# Side-chain swaps in a nanobody against a head-tail adaptor protein

This site on a Streptomycetaceae head-tail adaptor protein poses a problem of mixed chemistry. Its strands display tryptophan, tyrosine, leucine and methionine side chains, among charged residues and exposed backbone groups. A binder has to cover the greasy surfaces while offering partners to the polar atoms it takes away from water.

Target sequence: MALFNDQIEIHRAPLVTDDYGKHRDWDNATVVWSGRGAGVPYRRTEKPDEATRETSVRRATCYLPGDVAVDSADRILFQGRAWSPEGDAWKWKLGSRQYTMLNVRTVTK

Starting nanobody (VHH) sequence: QLQLVESGGGLVQAGGSMRLSCAASRNIETLGLGWHRQAPGKQRELVAKILLDITDYADSVKGRFTISRDNTKNTVYLQMNSLKVEDTAVYYCAADDFGNKATYWGQGTQVTVSS

Predicted complex (target, then binder):
């Protein structure tokens, strides 16, 4: 299924310092990337239960056109949900085109 | 861990057609898939790639070869038409598993095009 029909945004919160250290200021987050891509549910078919208490956690692989820079603290928004990166992005060339693949999981409280 | 097994190779006359298959040991939907080939005395070269349903081809095979996949059968295919003697090579199936950051290769299948 090659449906690049998901509207995807990547939001980045600035890193700020206060008396207790550094933290991300989500009130001042900006959209650092926006475009059409694909969010494909990820399923591990022969895994042990690595997410035993993660029944509310969803995982996906994002396929982003281009050489997209993603920070581990970014939030990826698509399919009506906010997602966090899970591991480093993989850059994959297809002729003169490049894609960025990124595994993500839902942001839960 | 992913196992890839190619089949469908053999001897064919120039101008003929052949279809290669690559059976994967698990679901291929999220994989970057491709076919490579290595002729005697040459380096392995990319022939075709497919990501989801987006395809790309080496210039030497455009218009003659078609990569496709069937996710329900966990199989990727290479349809080769208008074969030339210079297409003679061992053809390898390859898969990039982005979740595991690993590339997997099949053992290869020989294609021999006789004039």
């Amino acid at each position: 299924m090659a449906l690049f029909n998901d509207q995807i945004e990547i939001h980045r919160a600035p890193l700020v310092t206060d008396d207790y250290g550094k933290h991300r200021d989500w009130d001042n987050a900006t959209v650092v990337w926006s475009g059409r891509g694909a969010g494909v549910p990820y399923r591990r078919t022969e895994k042990p239960d690595e997410a035993t208490r993660e029944t509310s956690v969803r995982r996906a692989t994002c396929y982003l056109p281009g050489d997209v820079a993603v920070d581990s603290a970014d939030r990826i928004l698509f399919q009506g949900r906010a997602w966090s990166p899970e591991g480093d992005a993989w850059k994959w060339k297809l002729g003169s085109r490049q894609y960025t693949m990124l595994n993500v999981r839902t942001v839960t409280k | 861990q992913l196992q890839l097994v190619e089949s469908g190779g053999g001897l064919v006359q120039a101008g003929g057609s052949m279809r290669l298959s690559c059976a994967a040991s698990r679901n291929i939907e999220t994989l970057g898939l491709g076919w490579h080939r290595q002729a005697p005395g040459k380096q392995r070269e990319l022939v075709a790639k497919i990501l989801l349903d987006i395809t790309d081809y080496a210039d030497s095979v455009k218009g003659r070869f078609t990569i496709s996949r069937d996710n329900t059968k966990n199989t990727v295919y290479l349809q080769m038409n208008s074969l030339k003697v210079e297409d003679t090579a061992v053809y390898y199936c390859a898969a990039d598993d982005f979740g595991n950051k690993a590339t997997y290769w099949g053992q290869g299948t020989q294609v021999t095009v006789s004039s």

All structures and binding outcomes described here are computed, and none has been measured. Residues are numbered sequentially along each chain, without an antibody numbering scheme. Each variant is made from, and compared with, the current lead, meaning the best design so far.

## L51V

Swapping leucine for valine at binder position 51, in CDR2, gives a poorer predicted binder. In the starting design, L51 nestles against target Y63, W92, Y99 and M101. The variant has no reliable modelled placement, so its contacts are unknown. Valine is also hydrophobic, but it is shorter and may not reach far enough into this largely aromatic cluster.

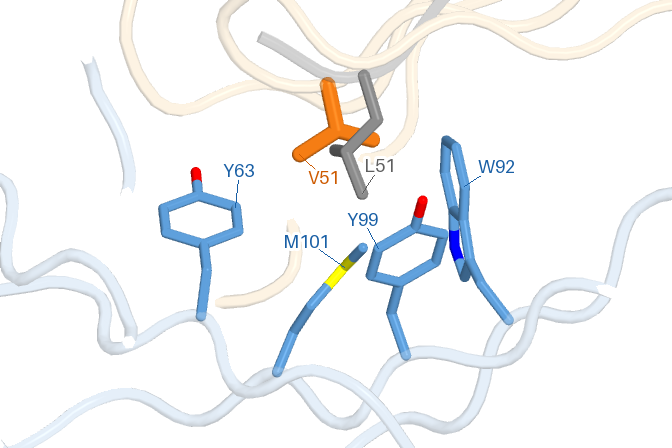
Binder swap L51V beside target Y63, W92, Y99 and M101, with the old side chain in gray, the new one in orange and target residues in blue. Only one of the repeated predictions is pictured each time, with dashes for its possible hydrogen bonds; the text counts only contacts that most of the models share.

## D56Q

The CDR2 swap D56Q is predicted to be harmful. Binder D56 rests against target L94 and hydrogen-bonds to the backbone of target G95. With glutamine, the calculation finds no dependable arrangement of the complex. Glutamine can hydrogen-bond too, so the short reach or negative charge of aspartate may be what suits this spot.

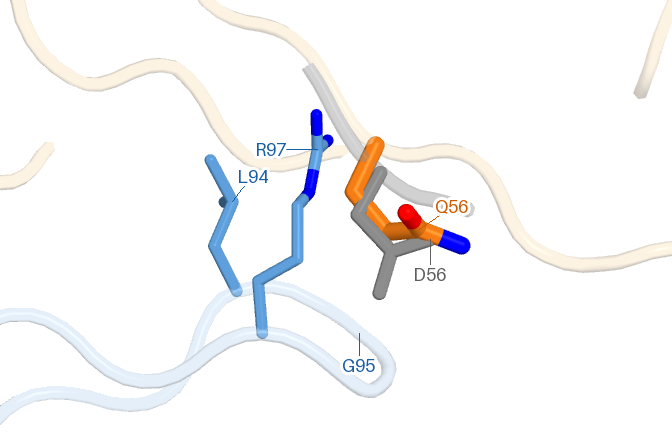
Binder swap D56Q with target L94, G95 and R97.

## D53L

D53L, also in CDR2, is inferior by the score. Binder D53 only grazes target M1, and the leucine variant cannot be placed with confidence. So faint a contact does not explain the loss, though aspartate may help to shape the binder's loop.

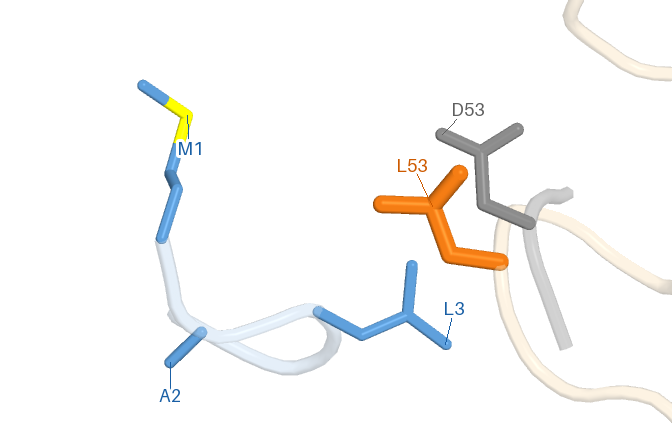
Binder swap D53L near target M1, A2 and L3.

## T30D and I54T

The calculation disfavors the pairing of T30D in CDR1 with I54T in CDR2. In the current lead, binder T30 touches target V40 and makes a backbone hydrogen bond to target Y63, while binder I54 lies against target L94.

The variant docks differently. Its D30 meets target W92, L94, R97 and Y99, forming a salt bridge with R97 and a hydrogen bond with Y99, and its T54 sits by target V40. An attractive new salt bridge thus need not mean a better interface overall. Neither swap can be blamed alone, and the starting design remains the current lead.

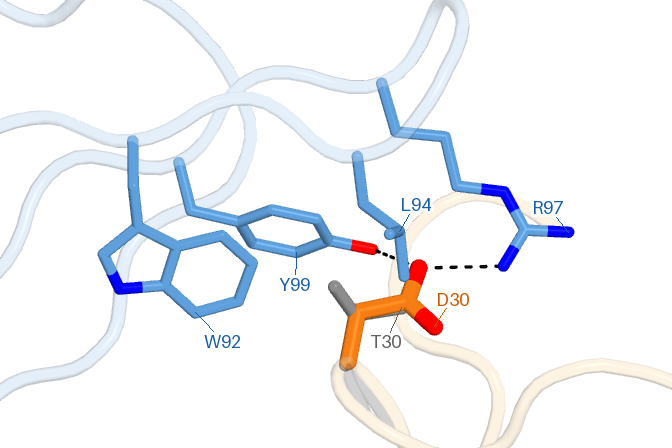
Binder swap T30D with target W92, L94, R97 and Y99, the old binder overlaid on the new pose.

## L52M

With L52M in CDR2, the nanobody is a better predicted binder. Binder L52 contacts target F4 and Y63, and methionine keeps both while adding target L3. Its longer, flexible chain probably follows this hydrophobic surface more closely than branched leucine can. L52M is carried forward in the current lead.

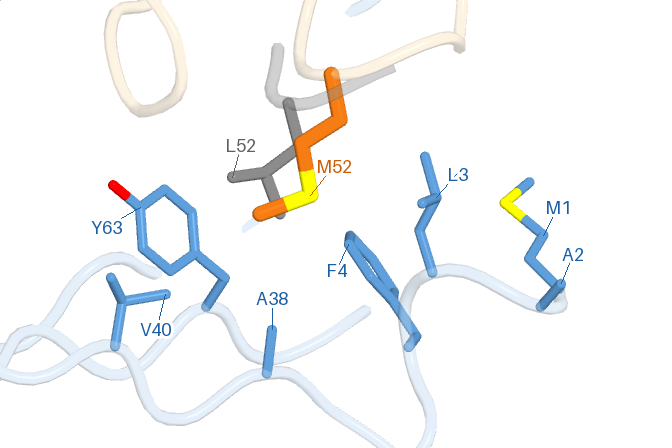
Binder swap L52M among target residues including L3, F4, V40 and Y63.

## K49W

Placing tryptophan at CDR2 position 49 is predicted to be very harmful. Binder K49 lies along target W92 and L94 and hydrogen-bonds to the backbone of target K93. Lysine suits this double role because it has a hydrocarbon stem and a charged tip. The variant yields no trustworthy pose, perhaps because a bulky ring cannot reproduce that slender reach to the backbone.

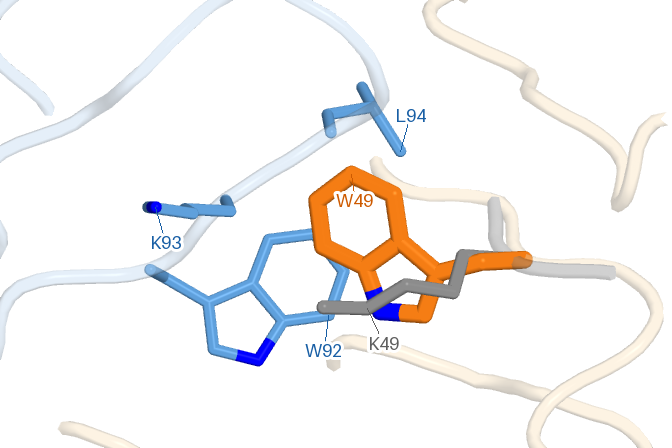
Binder swap K49W, overlaid on the earlier design's pose, with target W92, K93 and L94.

## D97K and F98H

Together, the CDR3 swaps D97K and F98H are far inferior by the score. Binder D97 only brushes target W90, but binder F98 sits among target Y63, W90, W92 and M101, with a backbone hydrogen bond to target N103. No convincing complex emerges for the variant. A smaller, more polar ring plausibly fits that cluster less well, although the charge reversal next door could also contribute.

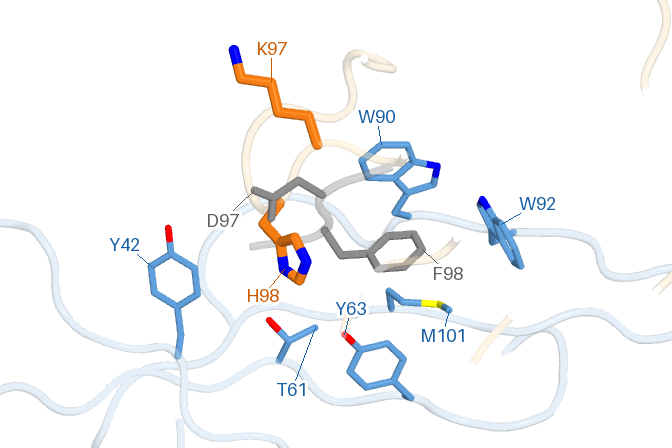
Binder swaps F98H and D97K, overlaid on the earlier design's pose, with target residues including Y63, W90, W92 and M101.

## K49L and D56Q

Combining K49L and D56Q in CDR2 produces a much poorer predicted binder. In the current lead, binder K49 and D56 both touch target L94 and hydrogen-bond to the target backbone on either side of it, at K93 and G95. The variant's position on the target is uncertain, but a leucine side chain cannot make lysine's hydrogen bond. D56Q is already disfavored alone in the starting design, while the effect of K49L is not isolated.

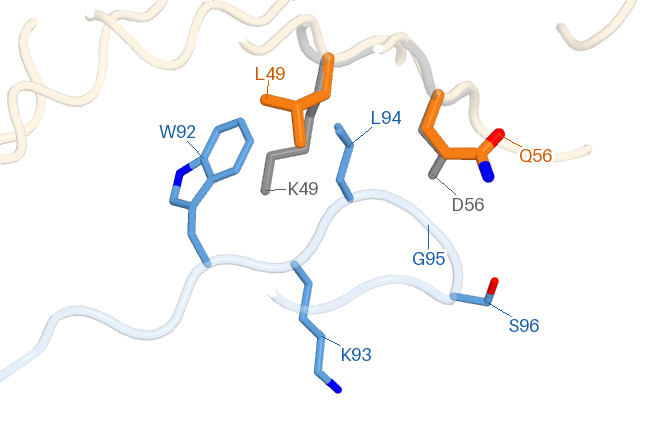
Binder swaps D56Q and K49L, overlaid on the earlier design's pose, along target W92 through S96.

## D96I

D96I in CDR3 is strongly disfavored by the calculation. Binder D96 leans on target W90 and hydrogen-bonds to target W92. Isoleucine touches both tryptophans but loses the hydrogen bond. Elsewhere, binder L51 gains contact with target L94, and binder I54 with target Y99. The added packing apparently cannot replace a polar partner for the tryptophan's ring NH.

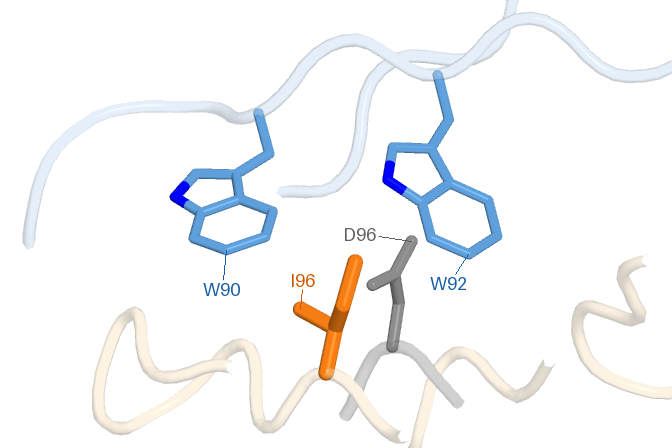
Binder swap D96I beside target W90 and W92.

## G99A

Changing binder G99 to alanine in CDR3 makes the design far superior by the score. Both residues form a backbone hydrogen bond to target N103, and the contact gained is elsewhere, between binder I54 and target R97. These contacts do not readily explain so large an effect. One possibility is that alanine, being less flexible than glycine, steadies the loop beside binder F98. The current lead now carries L52M and G99A.

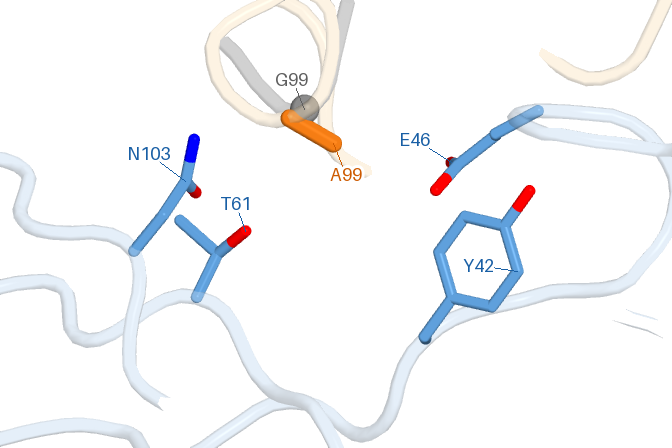
Binder swap G99A with target Y42, E46, T61 and N103.

## F98Y

F98Y adds a hydroxyl to the CDR3 ring and is predicted to be highly harmful. Binder F98 is surrounded by target Y63, W90, W92 and M101, whereas the tyrosine variant has no well-defined binding position. The cluster may offer neither room nor a partner for a polar group. That reading also fits the earlier variant containing F98H.

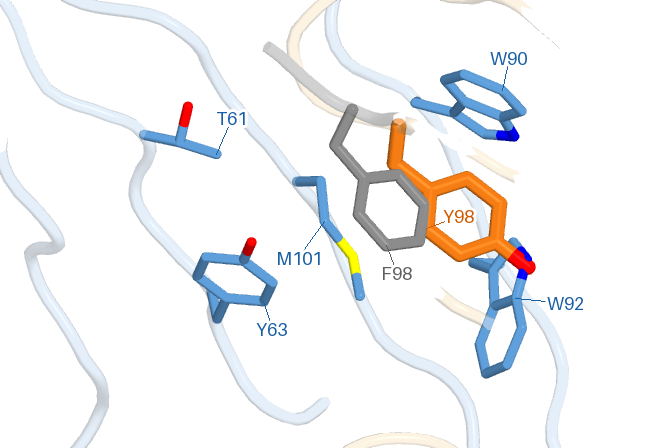
Binder swap F98Y, overlaid on the earlier design's pose, with target T61, Y63, W90, W92 and M101.

## L31M and I54L

L31M in CDR1 and I54L in CDR2 are jointly favored by the calculation. Binder residue 31 makes no lasting target contact before or after. Binder I54 touches target M1, L94 and R97, of which leucine keeps only L94, while binder D96 gains packing against target W92.

The contacts give no clear reason for the gain, and neither swap can take the credit alone. A subtle repacking within the binder is possible. Both swaps join L52M and G99A in the current lead.

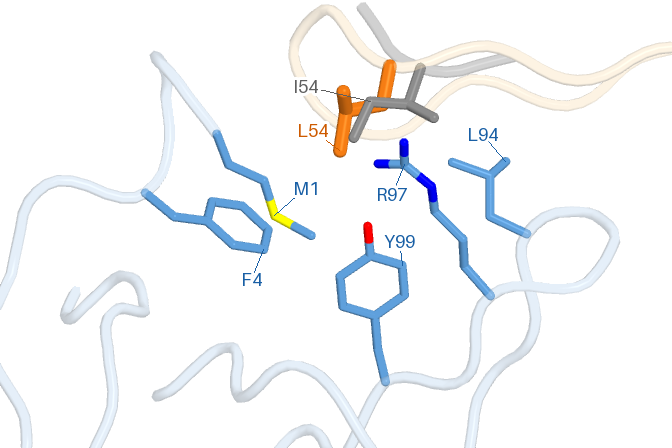
Binder swap I54L with target M1, F4, L94, R97 and Y99.

## N27Q

The CDR1 swap N27Q is predicted to be harmless, with no clear benefit. Binder N27 skims target R43 and E46, and glutamine makes no persistent contact, although binder L54 now reaches target F4. An amide at this edge of the interface seems to contribute little at either length. The current lead keeps N27.

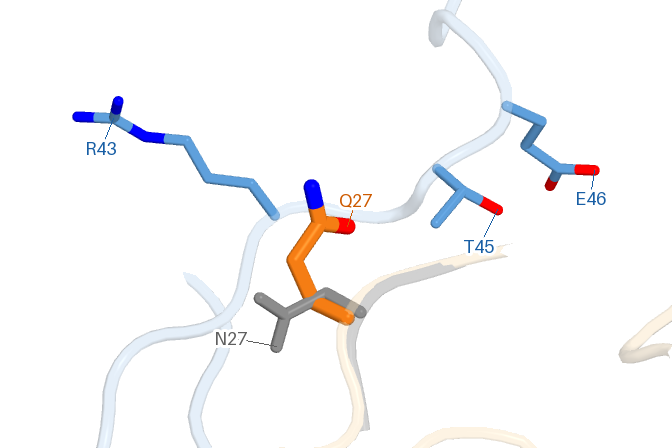
Binder swap N27Q near target R43, T45 and E46.

## I50L

By the score, I50L in CDR2 is about level with the current lead. Either side chain has only marginal contact with target W92 and L94. Exchanging hydrophobic residues of equal size probably changes little that the target encounters. The swap is not carried forward.

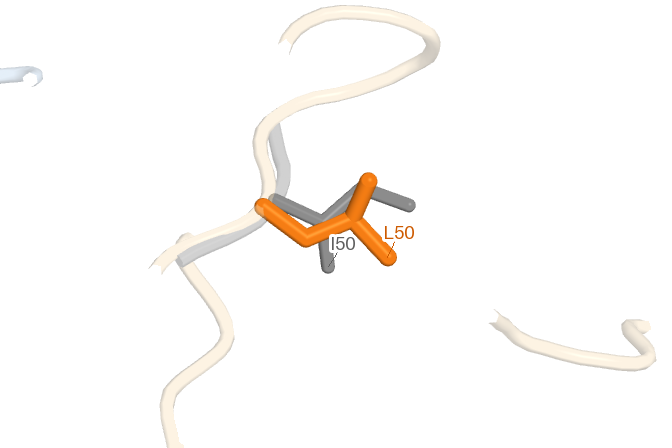
Binder swap I50L, with no target residue close enough to be drawn.

## K49Y and K101Q

A variant with K49Y in CDR2 and K101Q in CDR3 is a far poorer predicted binder. In the current lead, binder K49 lies against target W92 and L94 and hydrogen-bonds to the backbone of target K93. Binder K101 bonds to the backbone of target D88.

The variant cannot be docked reliably, and losing either lysine could be responsible. Every variant that replaces binder K49 fares much worse, although only K49W tests that position alone.

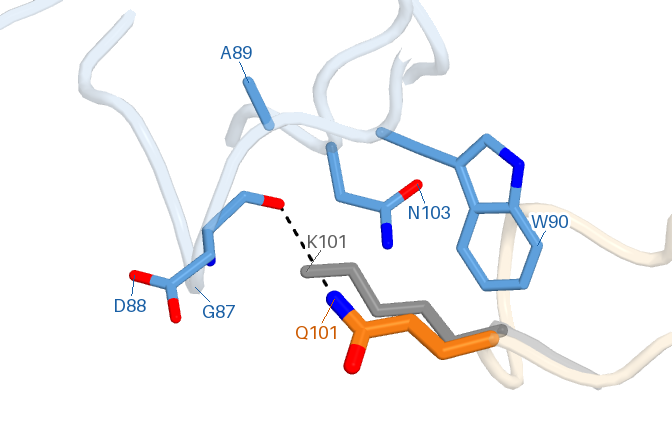
Binder swap K101Q with target G87, D88, A89, W90 and N103.

## D96H

The calculation heavily disfavors D96H in CDR3. Histidine keeps aspartate's contact with target W90 and W92 but lacks its hydrogen bond to W92. Binder E29 and M52 gain contact with target M1, while binder L51 trades target M101 for target L94. As with D96I, the result suggests that touching the tryptophans is not enough without a small, well-placed hydrogen-bond acceptor.

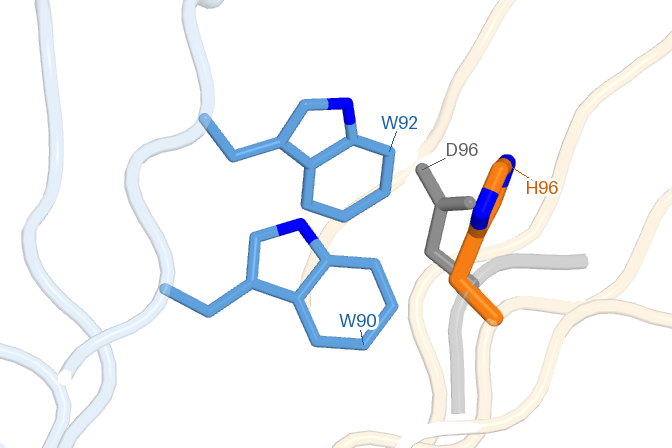
Binder swap D96H beside target W90 and W92.

## The design with L31M, L52M, I54L and G99A

The best design overall carries L31M, L52M, I54L and G99A. It is a far better predicted binder than the starting nanobody, and its interface is modelled with confidence.

Final sequence: QLQLVESGGGLVQAGGSMRLSCAASRNIETMGLGWHRQAPGKQRELVAKILMDLTDYADSVKGRFTISRDNTKNTVYLQMNSLKVEDTAVYYCAADDFANKATYWGQGTQVTVSS

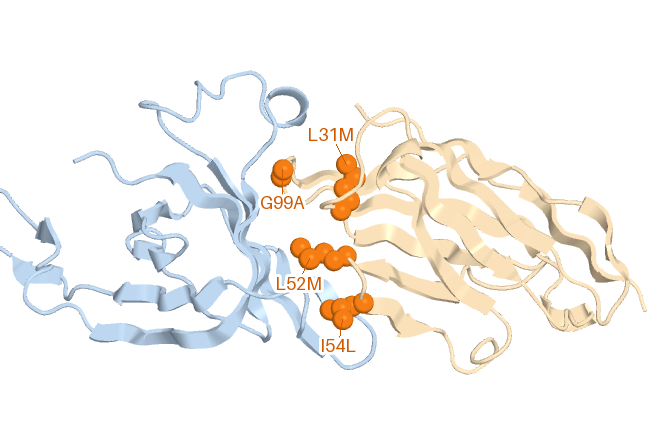
The whole final complex, with the target in pale blue, the binder in pale orange and the side chains that differ from the start as orange spheres.

## What this target wants from a binder

The predictions favor a nonpolar center, with binder L51 and F98 covering the target patch formed by Y63, W90, W92, Y99 and M101. Beside it, methionine is preferred to leucine at binder position 52, where it reaches target L3 as well as F4 and Y63. Alanine is strongly preferred to glycine at binder position 99, and in the final model it touches target Y42. Binder M31 and L54 are supported only as a pair.

Around that center, the predictions favor keeping specific polar partners: binder D96 for the ring of target W92, and binder K49 and D56 for the target backbone at K93 and G95. The final model also links binder K101 to the backbone of target D88 and forms a salt bridge between binder E29 and target R43, though neither is tested alone.

The calculations argue against shortening binder L51, adding polarity to the F98 ring, putting a bulky ring in place of K49, or giving up the aspartates at binder positions 53, 56 and 96. Conservative swaps at binder positions 27 and 50 make little predicted difference. Overall, they favor small adjustments that preserve both the nonpolar center and the hydrogen bonds around it.